Mutating a minibinder against methionine sulfoxide reductase MsrA

A tryptophan, set close to a cysteine, marked the chosen site on peptide methionine sulfoxide reductase MsrA from Alphaproteobacteria, an enzyme that repairs oxidized methionine. The binder was a 63-residue miniprotein. All structures and outcomes described here came from computation, and none was checked by experiment.

Target sequence: MKYLLIILLLNAPQADVVKANKKLDYAILAGGCFWCVEADFEKLNGVKEAISGYTGGDMNYPTYRNHGKHIEAVKVYFDPKVISYTEILNNYWYNIDPTDSGGQFCDRGNSYKAAIFANNDQLTTARISKEYISKNKPFKSPITVPILKSKKFWVAEEYHQDYYKKNPIRYNYYRKGCRRDAVLRRLWK

Starting binder sequence: PPFDFDGYDDEGQSPEEALEFIRMFAALLRKAKDPEDREFFRRWVQFEIRQYGRALARRARAQ

The predicted pose of the binder on its target:
Amino acid sequence: MKYLLIILLLNAPQADVVKANKKLDYAILAGGCFWCVEADFEKLNGVKEAISGYTGGDMNYPTYRNHGKHIEAVKVYFDPKVISYTEILNNYWYNIDPTDSGGQFCDRGNSYKAAIFANNDQLTTARISKEYISKNKPFKSPITVPILKSKKFWVAEEYHQDYYKKNPIRYNYYRKGCRRDAVLRRLWK
Amino acid sequence: PPFDFDGYDDEGQSPEEALEFIRMFAALLRKAKDPEDREFFRRWVQFEIRQYGRALARRARAQ
């Protein structure tokens, strides 16, 4: 009698817990160099993983050196019980220059433009988030970041994944030299 | 990223701040032994010299 109850509890709860833990939400966000965007999101409580990639264009099998009109972006997987999509977007705004339509920081051109790639369930929330930050920003320049309908996300080469962990010296000097944090402090303060 | 910095201008940066970046990357270049690291830091020194020139030009225009 005791052993039957233990077996049933171990089998049933374990299966449900495993399935529930695989139901992460995700956001697809472009904020310039995906090394920096990945690093910024992987610090957040409730973010399980951030994957660097290419999206927004039409080229199949894009690469770092050849991705057509694709934009560098990060697919952020998060636990919606810990952090909401609205909270993800709030962190996004403070980690980019949303007034820059030509790139982000030292990185110029189409590959480094900021954008929110939203699916149908995310569009309304993304628009509300953009309206809120537009009204509450400490600067006069308009928010130029578009909200785009999401497209296929292509995972970038393994070399680019977790670059801030794999190459901390080059990463940190790149981030510093690109003025990312210095510009953000001036902009958002 | 292709590291194309030619269009970049940090409009909020002073010439003094740009000089600090030149000093930092020049010191890193002097210490670096690996050829790829040396090339990485050399490219940054060149970039920082351009940022210094742009900061000086902005100061001159503001006067």

In the starting model, the binder's N-terminal loop ran from target W35 and Y64 past C106 to R179 and R186. Its two helices lay against the target helix bearing R170, Y173, Y174, K176 and G177. Each candidate was compared with the parent sequence, meaning the best design up to that point.

Candidate 1. G12R and F47M were made together. Binder G12, in the loop, had grazed target R186, while F47, in helix 2, had lightly touched target C106, G177 and R179. The candidate performed about like its parent in silico and was not kept. The arginine only brushed target D97, the methionine found no stable partner, and binder Q13 lost its hydrogen bond to target R179. Both positions appeared marginal to the interface.

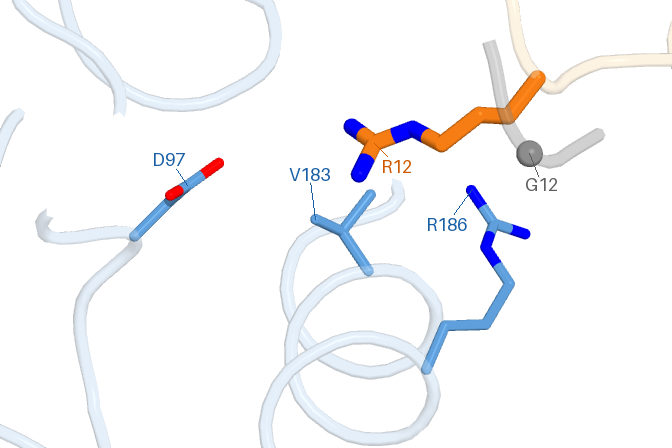
G12R near target D97, V183 and R186, with the old side chain in gray, the new one in orange and target residues in blue. Dashes in these pictures mark polar contacts in a single prediction; the discussion ignores those that don't recur across predictions.

Candidate 2. M24S shortened a helix 1 residue that had rested against target Y173 and K176. The mutation was predicted to impair binding and was dropped. Serine kept only a faint contact with K176, and binder P1 lost its backbone hydrogen bond to target Y64. Methionine's long, nonpolar side chain probably covered the tyrosine ring and the lysine's hydrocarbon stem in a way that a small polar residue could not.

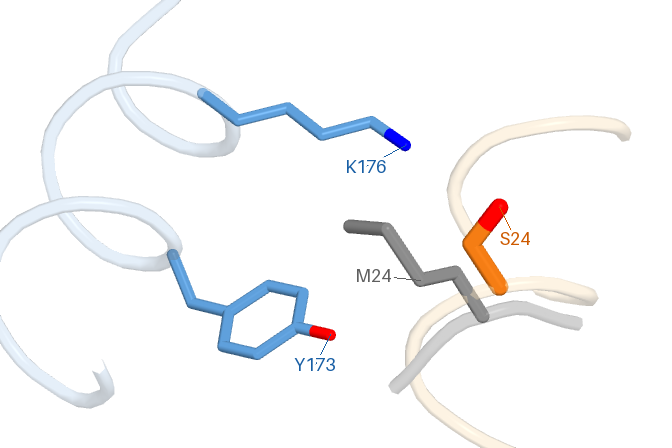
M24S beside target Y173 and K176.

Candidate 3. P2Y replaced a proline near the binder's N-terminus that had leaned on target Y112. The modelled interface was about as good as before, and the parent stayed. The tyrosine merely grazed target D107, and the hydrogen bond from binder P1 to target Y64 was again absent. Neither that bond nor the proline's packing seemed essential.

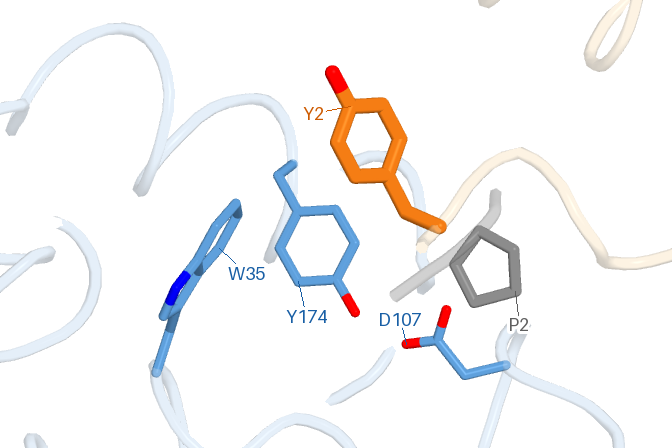
P2Y, with the old binder laid onto the new pose, near target W35, D107 and Y174.

Candidate 4. Y8Q changed a loop tyrosine that had nestled against target F105, C106 and R108. This candidate underperformed severely in silico and was discarded. The binder could no longer be placed reliably, so no new contacts could be read. A broad aromatic ring suits a patch made of phenylalanine, cysteine and arginine, and flexible, polar glutamine presumably could not anchor the loop there.

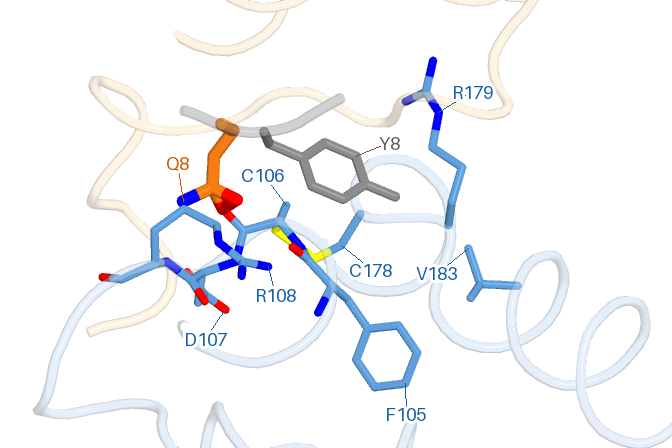
Y8Q with target F105, C106, D107, R108, C178, R179 and V183.

Candidate 5. F47Y added a hydroxyl to the helix 2 ring that had skimmed target C106, G177 and R179. The computed effect was neutral, and the mutation was not retained. Tyrosine settled more firmly against C106, but that extra contact evidently counted for little.

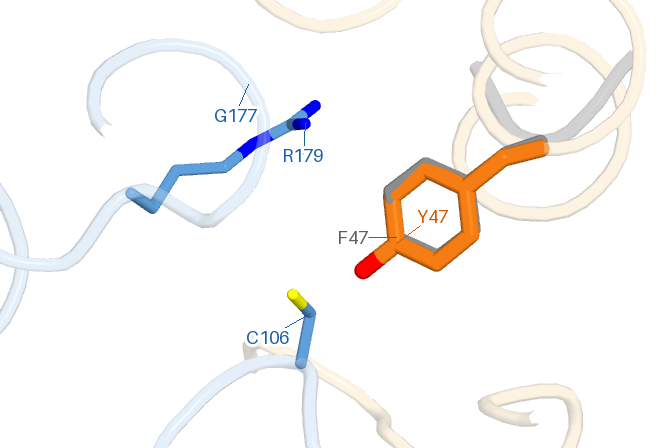
F47Y near target C106, G177 and R179.

Candidate 6. D37Y was combined with F47Y, both in helix 2. Binder D37 had formed a salt bridge with target R170, whereas F47 had made only its light contacts around C106. The pair was computed to be strongly unfavorable and was rejected. No dependable bound arrangement emerged. Because F47Y alone had been neutral, D37Y was the likely cause, as it removed a negative charge beside R170 and put a bulky ring in its place.

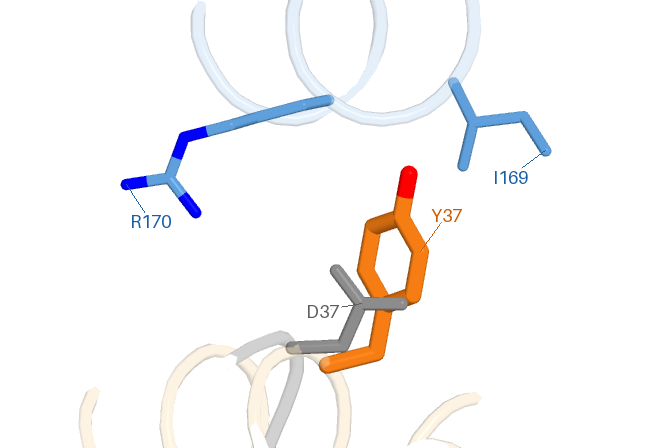
D37Y beside target I169 and R170.

Candidate 7. F21D put an acid in helix 1 where phenylalanine had lain across target K176, G177 and R179. The modelled interface improved greatly, and this became the parent sequence. The aspartate formed salt bridges with both K176 and R179. Contacts around R179 also rearranged: binder D10 gained a salt bridge to it, Q13 traded its hydrogen bond for packing, and E48 lost its salt bridge. This basic patch apparently suited a complementary charge much better than a hydrophobic cover.

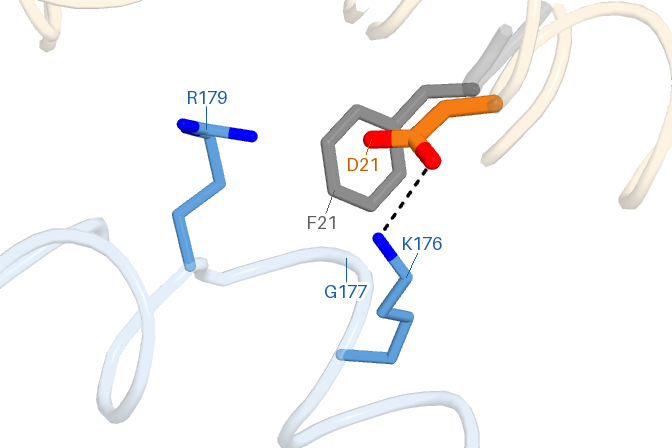
F21D with target K176, G177 and R179.

Candidate 8. F25L altered the helix 1 ring that had pressed against target Y173 and G177. The change was expected to hurt binding, so F25 stayed. Leucine held no lasting contact with the target. Binder M24, F40 and W44 lost contacts with target Y173, R170 and Y174, respectively, despite some new packing elsewhere. Leucine was probably too short to reach the flat surface that glycine leaves beside Y173, so hydrophobicity alone was not enough.

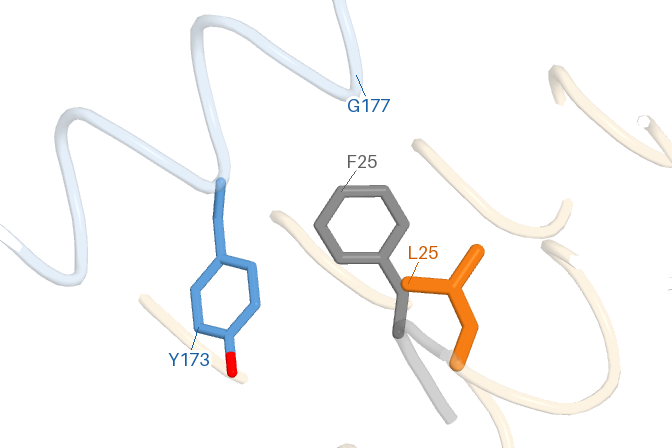
F25L beside target Y173 and G177.

Candidate 9. E17W replaced a helix 1 glutamate that, in the parent, made a salt bridge with target R179. Binding was predicted to be heavily impaired, and the candidate was set aside. Its position on the target was too uncertain to interpret. Loss of the charge pair, crowding by the large indole, or both could have disrupted the acidic cluster around R179.

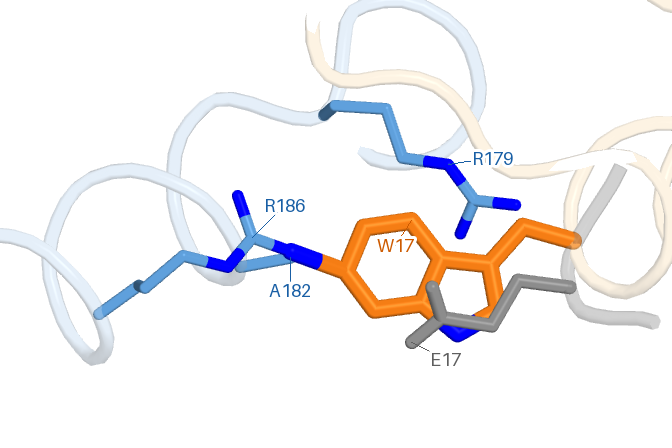
E17W near target R179, A182 and R186.

Candidate 10. P2L revisited the N-terminal proline, which in this parent sat against target Y64 and Y112. The candidate neither outperformed nor underperformed appreciably in silico, and proline was kept. Leucine touched both tyrosines only lightly. Together with P2Y, this suggested that close packing at position 2 contributed little.

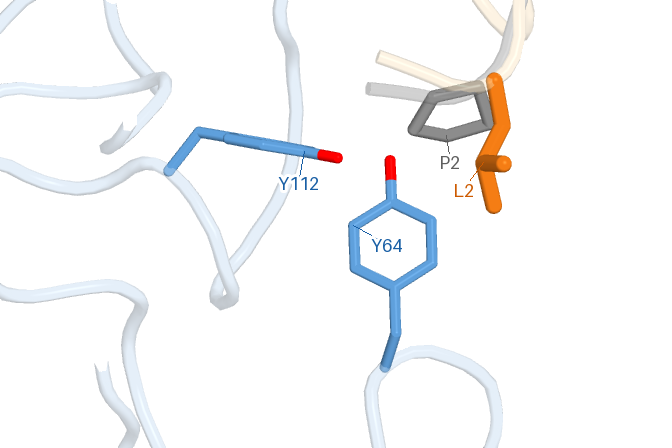
P2L beside target Y64 and Y112.

Candidate 11. E48H changed a helix 2 glutamate that, since F21D, had only brushed target G177. The mutation was computed to be favorable and joined F21D in the parent sequence. Histidine hydrogen-bonded to the backbone of G177 and lay against R179. Binder F40 and F47 gained packing with target Y173 and C106, respectively, while D34 and E36 lost salt bridges to target R170. An underused acid had given way to a ring able to donate a hydrogen bond, which plausibly explained the gain.

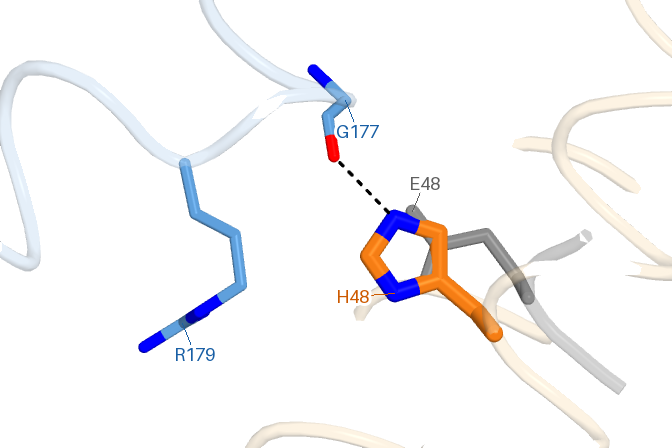
E48H with target G177 and R179.

Candidate 12. F47M was tried alone, now that binder F47 rested against target C106. Predicted binding was essentially unchanged, and the parent stood. Methionine just reached target G177, and binder Y8 gained a hydrogen bond to the backbone of target C178. As with tyrosine at this position, contact with C106 seemed to matter little.

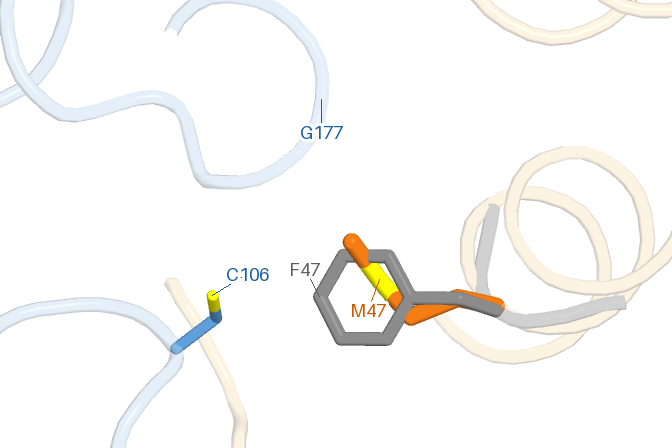
F47M near target C106 and G177.

Candidate 13. D4N and W44F were introduced together. Binder D4, in the loop, had grazed target C106 and R108, while W44, in helix 2, had fitted among target C106, Y174, G177 and C178. The candidate outperformed its parent in silico, and both mutations were adopted. N4 made a backbone-to-backbone hydrogen bond with R108, and F44 kept the tryptophan's partners. Binder P1 moved away from target C33, W35 and Y174 toward H67 and E72, and hydrogen-bonded to Y64. A better-seated loop or a better-fitting ring might have helped, but neither mutation was tested alone.

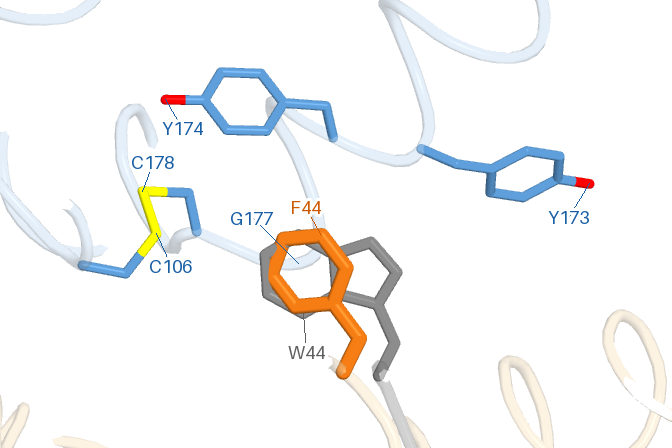
W44F among target C106, Y173, Y174, G177 and C178.

Candidate 14. F40V shrank a helix 2 residue that had lain against target R170 and Y174. The modelled interface deteriorated, and phenylalanine was retained. Valine had no consistent target contact, and binder P1 lost its packing with target H67, E72 and S111. The short, branched side chain probably left a gap where the ring had met the arginine and tyrosine.

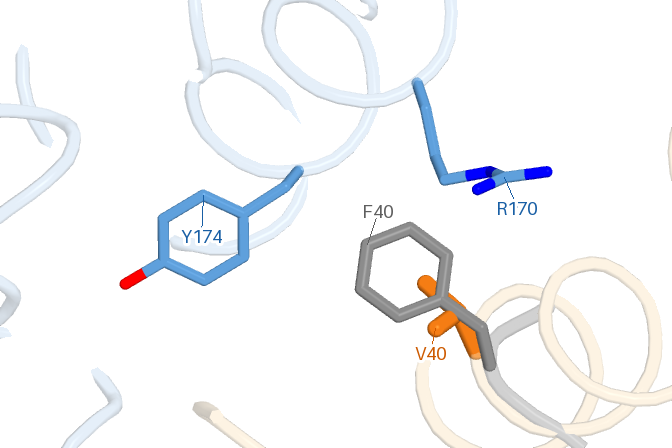
F40V beside target R170 and Y174.

Candidate 15. Q13K placed a positive charge in the loop where glutamine had rested against target R179. This was expected to hurt binding and was not adopted. Lysine still touched R179 but brought like charges close together. Binder D10 lost packing with target R179 and V183, and D21 lost its salt bridge to target K176. Repulsion likely unsettled the surrounding charge network.

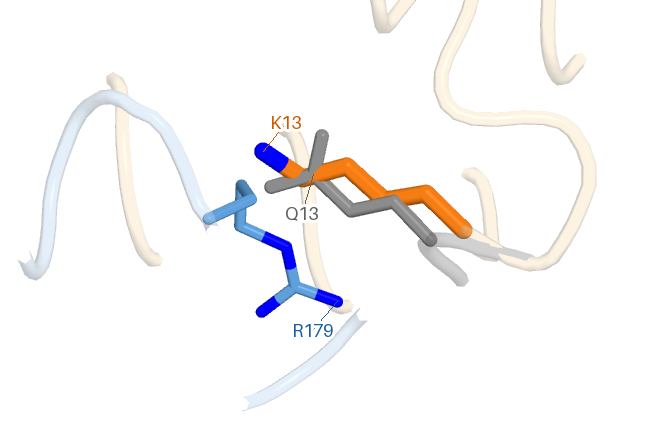
Q13K next to target R179.

The best design overall was candidate 13, carrying D4N, F21D, W44F and E48H. It far outperformed the starting binder in silico, and its interface was predicted with confidence.

Final binder sequence: PPFNFDGYDDEGQSPEEALEDIRMFAALLRKAKDPEDREFFRRFVQFHIRQYGRALARRARAQ

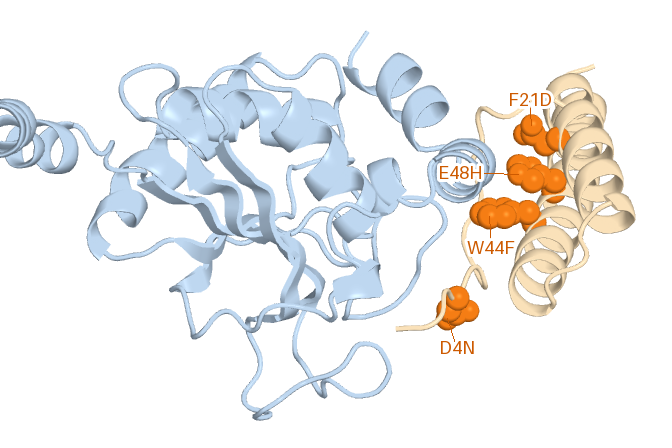
The final complex, with the target in pale blue, the binder in pale orange and side chains that differ from the start as orange spheres.

The predictions favored a binder that met this target's basic residues with acids. Binder D21 paired with target K176 and R179, E17 with R179, and D37 with R170. In the final model, binder D10 also bridged to target R179 and R186, and D34 and E36 to R170, although these positions were never mutated. Near target R179, neutral glutamine was preferred to lysine at position 13, and histidine to glutamate at 48, where it could reach the backbone of target G177.

Between the charged patches, the models favored large side chains: binder Y8 against target F105, C106 and R108, M24 and F25 against Y173, and F40 against R170 and Y174. Either tryptophan or phenylalanine at 44 fitted beside target G177 and C178. Positions 2 and 47, and probably 12, tolerated the substitutions tried without gain. The predictions argued against shrinking the side chains at 8, 24, 25 or 40, replacing the acids at 17 or 37 with bulky rings, or bringing positive charge next to target R179.